The target is a DUF6898 domain-containing protein from Alphaproteobacteria. The site is a stretch of strands, plus nearby loops and part of a helix, and the binder is an antibody Fv.

Target sequence: MAVGKGEYIIEFVPVGNSMKVSVFDTETLTEVSIVGPVKASRLDLQKTAIQKMHYVLEKNKAEKIRAAQREPNKKRGIIV

Starting antibody: VH: QVQLQESGPGLVKPSQTLSLTCSFSGFPSSSLLIEAGWIRQPSGKGLEWLAYISVSDYIEYNPSLKSRLTISKDTSKNQVSLKITSVTAADTAVYFCARVNSGNFDYWGQGTLVTVSS VL: DIQMTQSTSSLSASVGDRVTITCRASQRINGVLAWYQQKPGKAVKLLIYYASTLQSGVPSRFSGSGSGTDYTLTISSLQQEDFATYFCQQSYDYPWTFGQGTKLEIK

Modelled complex:
Amino acid sequence: MAVGKGEYIIEFVPVGNSMKVSVFDTETLTEVSIVGPVKASRLDLQKTAIQKMHYVLEKNKAEKIRAAQREPNKKRGIIV
Amino acid sequence: QVQLQESGPGLVKPSQTLSLTCSFSGFPSSSLLIEAGWIRQPSGKGLEWLAYISVSDYIEYNPSLKSRLTISKDTSKNQVSLKITSVTAADTAVYFCARVNSGNFDYWGQGTLVTVSS
Amino acid sequence: DIQMTQSTSSLSASVGDRVTITCRASQRINGVLAWYQQKPGKAVKLLIYYASTLQSGVPSRFSGSGSGTDYTLTISSLQQEDFATYFCQQSYDYPWTFGQGTKLEIK
């Protein structure tokens, strides 16, 4: 299940003998990156990078909810 | 509704610098994240990749033209530009800009014809 | 440089035909191959990327296959609007390179 509703922009940038793969979520402007071998399958690198993005987006949502629950004026019925 | 539009001079004299601009529109929040390339097609011939610029400003040029090419972007204007110095008749072509995603050109402009002639 | 070869420069077929267009890379490109459709006066369209993944909004009659050096684009039931030139392109290694194109003419 996709976490966000925007599209991802994915770039592949060689760095020496490695490939840096960056995923940008257009909705949240969140960026994640992985590094793998320069000759590795791009499909596999892309899947790994997208899995990292999904994890980061879910973690950020959970932390936002926990921060809202700790606010002193939560008694006002703020819904998160 | 993603759209790209090339703008160029139409006619350029030999030895001059050819300047092209690509404008991106129809991008919601992604308009801040430009990853793009330039491709050209001489009349009756195939497609030739010229240059690439990533979201993070990594740049690659076709090595056969690298000494004459400069790609740049202005994210505040949603624009990508290409300059080709010291043009000759061999640079006469239709020039396309395209958005890159995952190494693929997923949206193209309609192209702009540039003729290099005395 | 990785050379992309489309051995057929033009092809004639009728509406309803199954059409296959081939593309060969001069070395392995691990499926990092795209197919594009070009019509005069219109923007080029991405059809297939990563050899077999259909781009959003592209009709399901288009499909791609292949691995290693040999790749194909198939149109399962040719429609009148499919009259166009088709290019393969690799983005496995720089410089990114295109095949010469295959012009599909409808009888």

Every structure here, like every gain, loss or tie, is a computational estimate rather than a measurement. Numbering runs sequentially along each chain, and residues without a heavy-chain or light-chain label belong to the target. Each candidate is compared with the parent sequence, the best design so far.

In our computational screen, heavy-chain P to S at position 28 and G to N at 103, with light-chain V to D at 32, are predicted to weaken binding greatly. Only light-chain V32 had a steady contact, against R42. The candidate has no reliable pose, leaving the cause unclear.

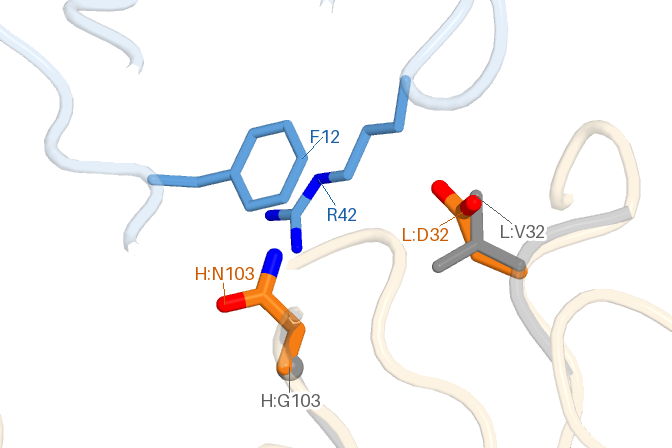
Heavy-chain G to N at 103 and light-chain V to D at 32, overlaid on the parent pose near F12 and R42, with old side chains gray, new ones orange and target residues blue. Only one of the repeated predictions is pictured each time, with dashes for its possible hydrogen bonds; only those that persist from model to model count as bonds in the text.

Next come heavy-chain L to R at position 32 and G to N at 103, with light-chain V to D at 32. Predicted call: much weaker binding. Neither heavy-chain position touched the target steadily, and no dependable pose emerges to explain the drop.

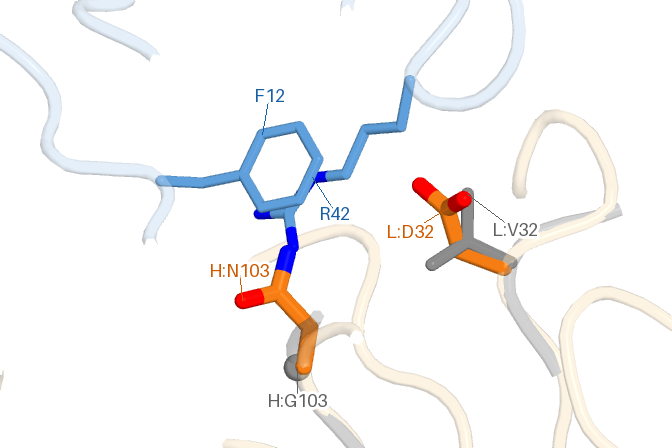
Heavy-chain G to N at 103 and light-chain V to D at 32, overlaid near F12 and R42.

For predicted binding, heavy-chain Y to K at position 58 and N to T at 101, with light-chain S to T at 91, are very harmful. Heavy-chain Y58 rested on V13 and P14, heavy-chain N101 hydrogen-bonded to the backbone of Y8 and I10, and light-chain S91's backbone bonded to R42. Disturbing these may be why the model cannot place the candidate.

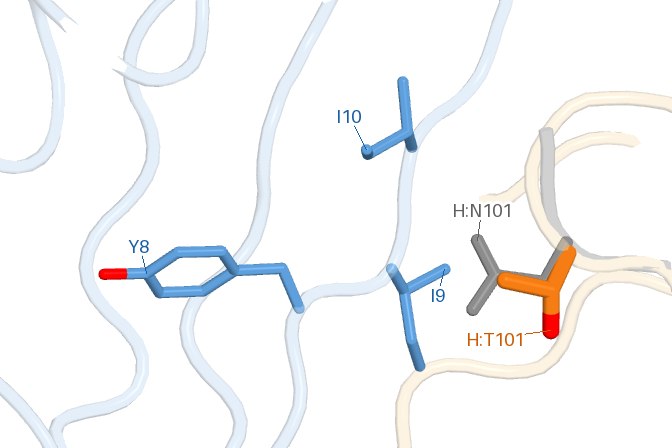
Heavy-chain N to T at 101, overlaid near Y8, I9 and I10.

When it comes to heavy-chain L to S at position 33 and Y to V at 52, with light-chain V to E at 32, predicted binding gets far worse. The pose is uncertain. Heavy-chain L33 covered I9, F24, T26 and L29, a mostly greasy patch that a small, polar serine probably suits poorly.

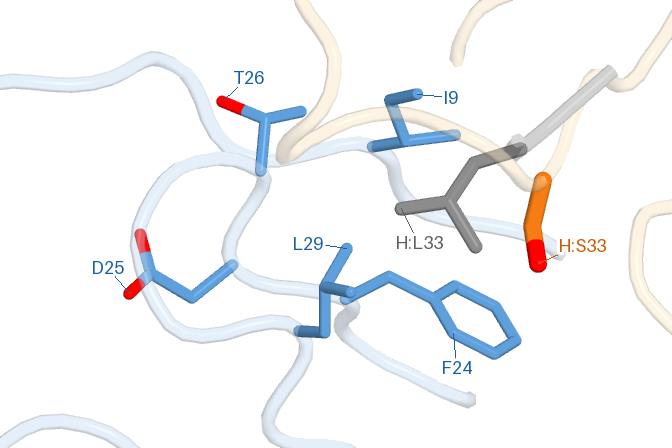
Heavy-chain L to S at 33, overlaid near I9, F24, T26 and L29.

Heavy-chain R to Y at position 99 and S to I at 102, with light-chain Y to H at 50, are predicted to weaken binding sharply. The replaced side chains supplied a salt bridge to E7, hydrogen bonds to Q46 and packing against L43. Any of these could matter, and no trustworthy pose results.

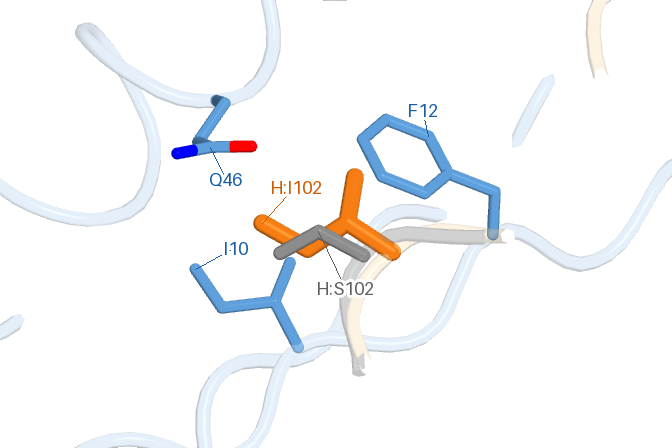
Heavy-chain S to I at 102, overlaid near I10, F12 and Q46.

Now take heavy-chain P to S at position 28 and L to R at 32, with light-chain V to D at 32. Predicted call: much stronger binding. Light-chain D32 lies against R42 as valine did, but adds a complementary charge. Heavy-chain S28 grazes T26, heavy-chain R32 has no steady contact, and light-chain Y92 loses its backbone bond to R42.

Charge pairing is plausible, but each of these edits also appeared in a much poorer candidate, so the combination seems to matter. All three enter the parent sequence.

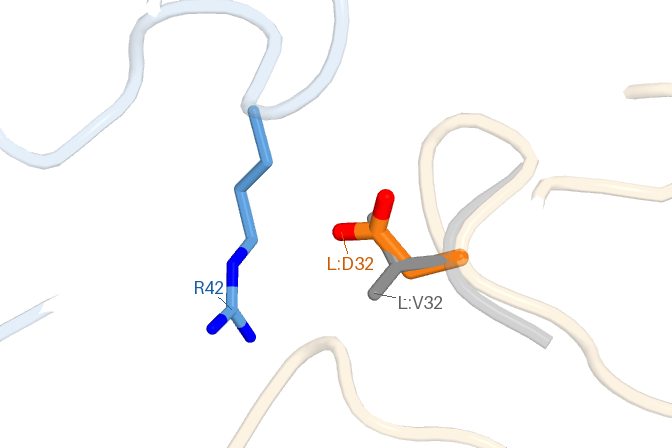
Light-chain V to D at 32, beside R42.

For modelled binding, heavy-chain S to Y at position 56 and R to E at 99, with light-chain Y to E at 50, are very damaging. The antibody adopts a different pose. Heavy-chain position 56 trades hydrogen bonds with E11 for packing around P37 and T48, heavy-chain E99 pairs with K59, and light-chain E50 sits near the like-charged E31. The new contacts apparently cannot replace the old.

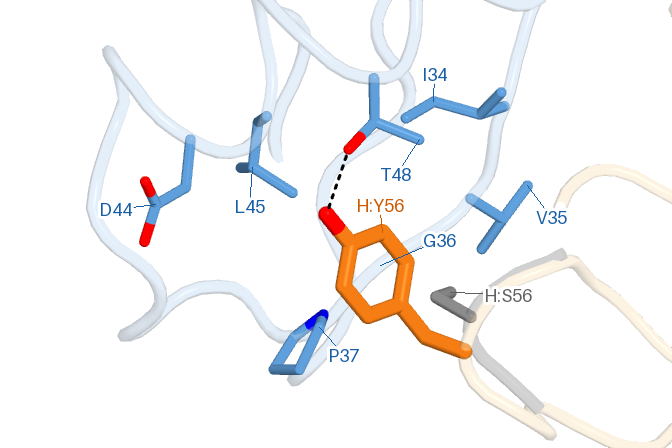
Heavy-chain S to Y at 56 near G36, P37, L45 and T48, with the parent laid onto the new pose.

With heavy-chain L to N at position 33, S to H at 56 and N to Y at 101, expected binding gets much worse. The old residues engaged F24 and T26, E11, and the backbone of Y8 and I10, respectively. Changing that much of the grip on the strands may explain why no convincing pose appears.

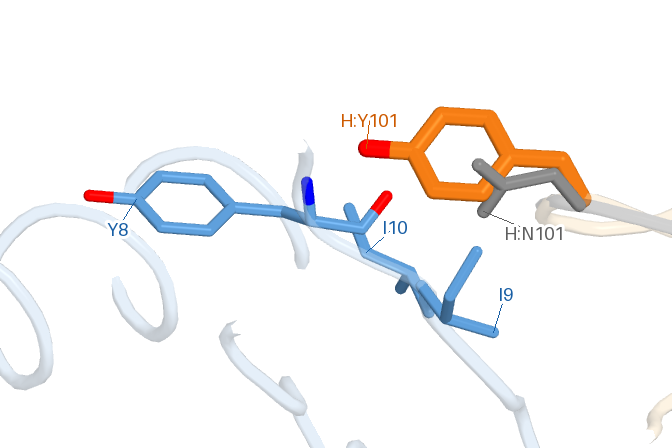
Heavy-chain N to Y at 101, overlaid near Y8, I9 and I10.

In the screen, heavy-chain S to V at position 29, E to S at 35 and G to N at 103 are predicted to strengthen binding. Heavy-chain E35 pressed against E11, acid against acid, and serine drops that contact, plausibly easing repulsion. Heavy-chain V29 makes no steady contact, heavy-chain N103 brushes F12 and R42, and light-chain Y92 regains its bond to R42.

No edit can take sole credit, and all three join the parent sequence, including the asparagine seen in two earlier setbacks.

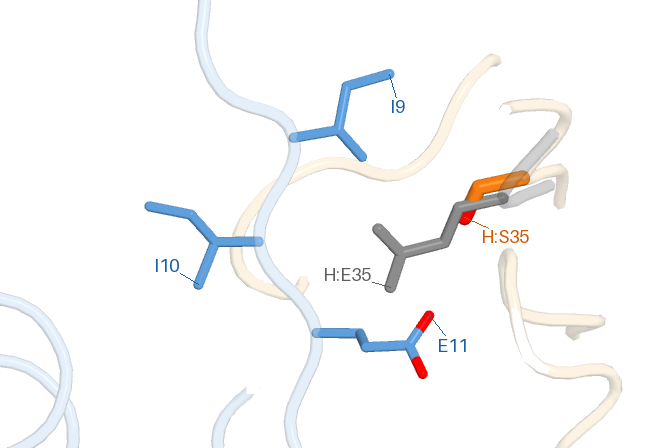
Heavy-chain E to S at 35, near I9, I10 and E11.

Consider heavy-chain S to A at position 54, S to R at 56 and R to Y at 99. Predicted call: reduced binding. Both serines' hydrogen bonds to E11 disappear, as does the salt bridge to E7. Heavy-chain R56 reaches F24 and pairs with E31, and heavy-chain Y99 meets I9, but these seem to be poor compensation.

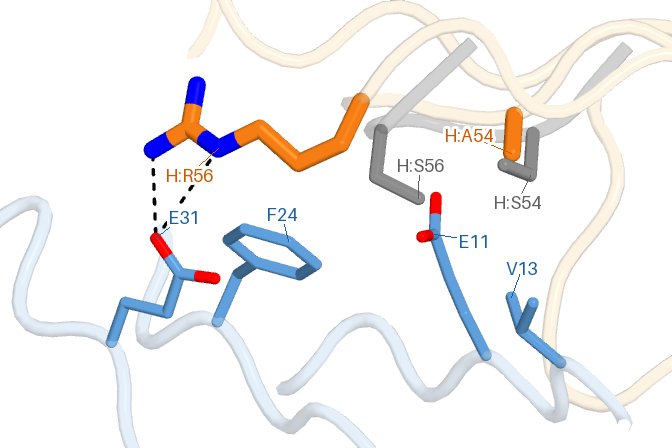
Heavy-chain S to R at 56 and S to A at 54, near E11, V13, F24 and E31.

For computed binding, heavy-chain V to I at position 55 and N to W at 103, with light-chain D to Q at 32, are harmful. The larger heavy-chain residues add packing, including against I9, F12 and M19. However, R42 loses the salt bridge it now has with light-chain D32, and its backbone bond from light-chain S91. Those losses may outweigh the added packing.

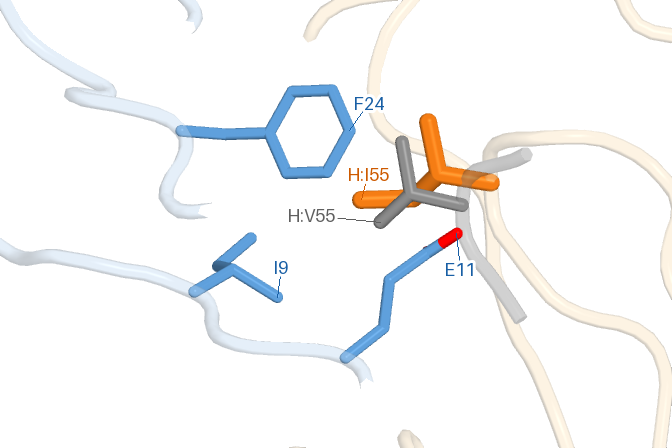
Heavy-chain V to I at 55, near I9, E11 and F24.

As for heavy-chain V to L at position 29, I to L at 34 and I to K at 59, predicted binding stays about where it was. None of these positions contacts the target steadily, before or after. The parent sequence stands.

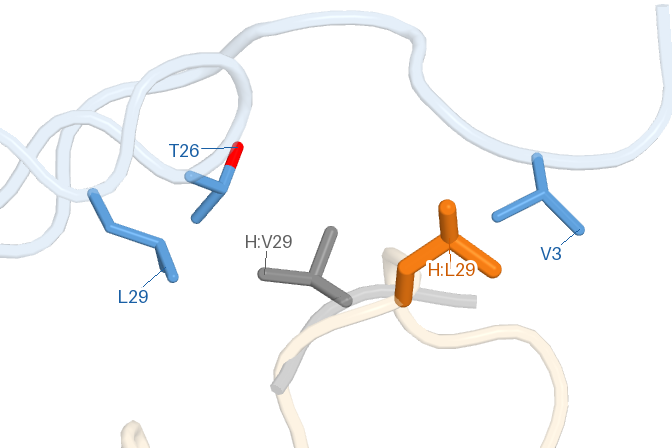
Heavy-chain V to L at 29, shown with V3, T26 and L29.

Heavy-chain L to D at position 33 and R to H at 99, with light-chain Y to I at 50, are predicted to weaken binding severely. The pose is unresolved, but an acid facing F24 and L29 is probably costly. The edits also remove the arginine that paired with E7 and the tyrosine that bonded to Q46.

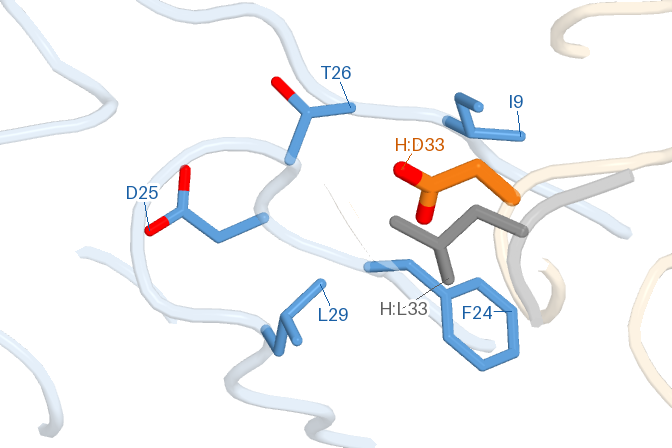
Heavy-chain L to D at 33, overlaid near I9, F24, T26 and L29.

Another candidate carries heavy-chain S to T at position 30, S to D at 56 and Y to F at 58. Predicted call: far weaker binding. Threonine and phenylalanine are conservative swaps, whereas aspartate puts a negative charge where serine bonded to E11. Repulsion is a reasonable guess, with no firm pose to check it against.

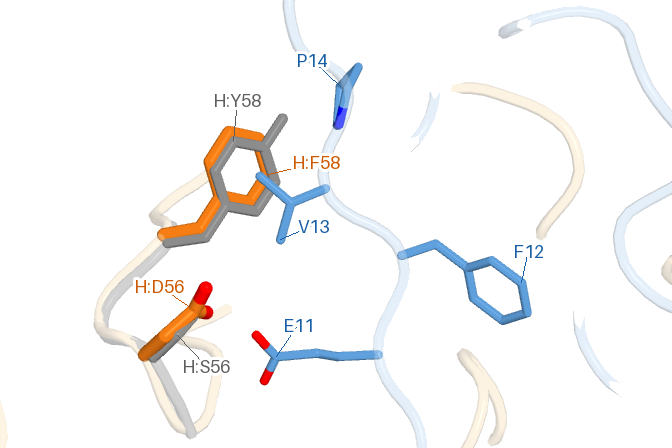
Heavy-chain Y to F at 58 and S to D at 56, overlaid near E11, V13 and P14.

For predicted binding, heavy-chain V to T at position 29 and N to F at 101, with light-chain S to Y at 91, are detrimental. Heavy-chain F101 leans on Y8 and makes a backbone bond to I10, but its ring cannot hydrogen-bond as asparagine does. Heavy-chain S102 loses its bond to I10, and light-chain Y91 only skims R42. The thinner bonding network is a likely cause.

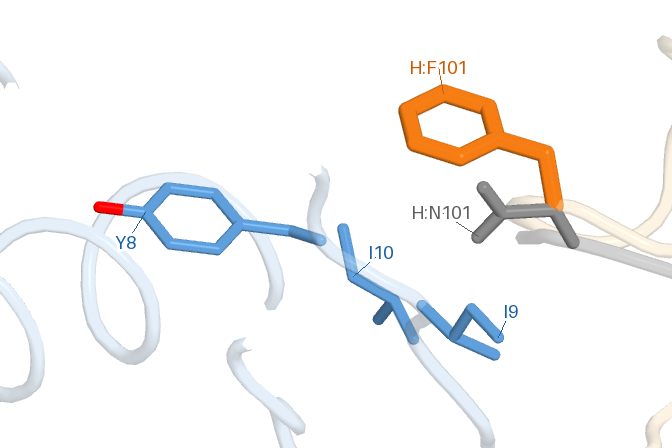
Heavy-chain N to F at 101, near Y8, I9 and I10.

When it comes to heavy-chain F to S at position 27, S to H at 54 and N to W at 101, modelled binding gets far worse. Bulky rings replace compact partners of E11 and the Y8 and I10 backbone. They may crowd the strand, although no credible pose is available to show it.

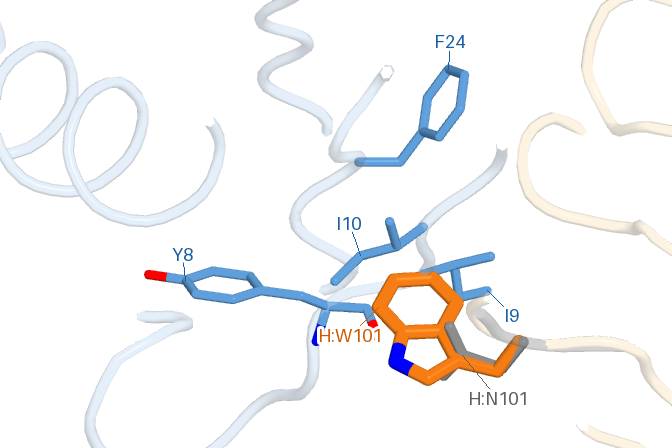
Heavy-chain N to W at 101, overlaid near Y8, I9, I10 and F24.

In the screen, heavy-chain V to D at position 29, R to P at 99 and S to D at 102 are predicted to weaken binding. Heavy-chain D102 keeps the bonds to I10 and Q46, but the pose shifts. Heavy-chain P99 touches M1, the E7 salt bridge is gone, and light-chain Y50 loses its bond to Q46, losses that could account for the decline.

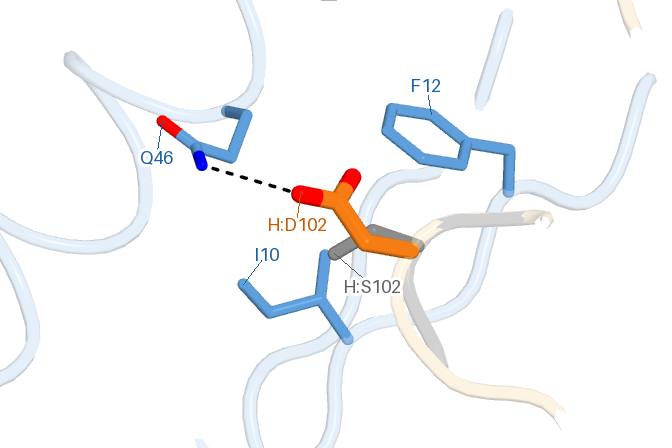
Heavy-chain S to D at 102, near I10, F12 and Q46.

Now look at heavy-chain R to T at position 32, V to F at 55 and R to D at 99. Predicted call: greatly reduced binding. The model finds no settled placement. Aspartate could repel E7 where arginine attracted it, and phenylalanine may overfill valine's space beside F24.

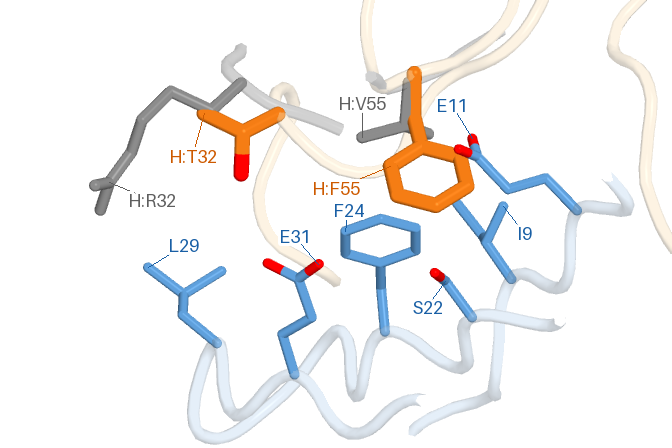
Heavy-chain V to F at 55 and R to T at 32, overlaid near E11, F24 and L29.

The best design overall combines heavy-chain P to S at 28, S to V at 29, L to R at 32, E to S at 35 and G to N at 103 with light-chain V to D at 32. It has a confidently modelled interface and is predicted to bind far better than the start.

Final antibody: VH: QVQLQESGPGLVKPSQTLSLTCSFSGFSVSSRLISAGWIRQPSGKGLEWLAYISVSDYIEYNPSLKSRLTISKDTSKNQVSLKITSVTAADTAVYFCARVNSNNFDYWGQGTLVTVSS VL: DIQMTQSTSSLSASVGDRVTITCRASQRINGDLAWYQQKPGKAVKLLIYYASTLQSGVPSRFSGSGSGTDYTLTISSLQQEDFATYFCQQSYDYPWTFGQGTKLEIK

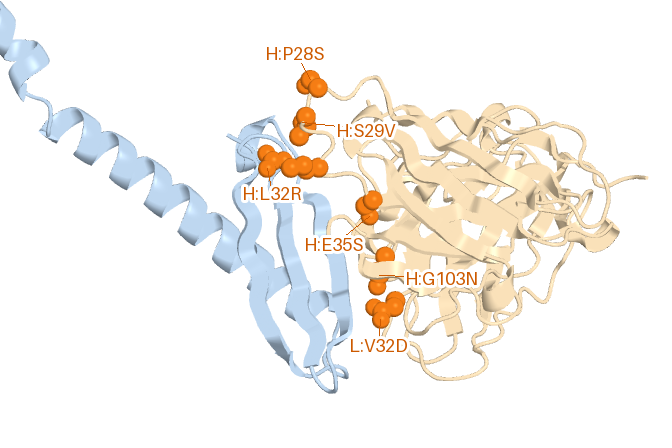
The final complex, with the target pale blue, the antibody pale orange and side chains that differ from the start as orange spheres.

So what does this target want? Since the edits came in groups, preferences at single positions are inferences. Along the strands, the predictions favor compact hydrogen-bonding residues: heavy-chain S54 and S56 for E11, heavy-chain N101 for the Y8 and I10 backbone, and heavy-chain S102 linking I10 and Q46. Hydrophobic support comes from heavy-chain L33 and V55 around F24, and from the ring of heavy-chain Y58 on V13 and P14.

They also favor opposite charges, with heavy-chain R99 facing E7 and light-chain D32 facing R42. The backbones of light-chain S91 and Y92 help hold R42, while aromatic light-chain Y50 covers the helix and bonds to Q46. The things to avoid, by these predictions, are acids near E11 or E7, polar replacements for heavy-chain L33, and bulky side chains at heavy-chain positions 54, 56 and 101.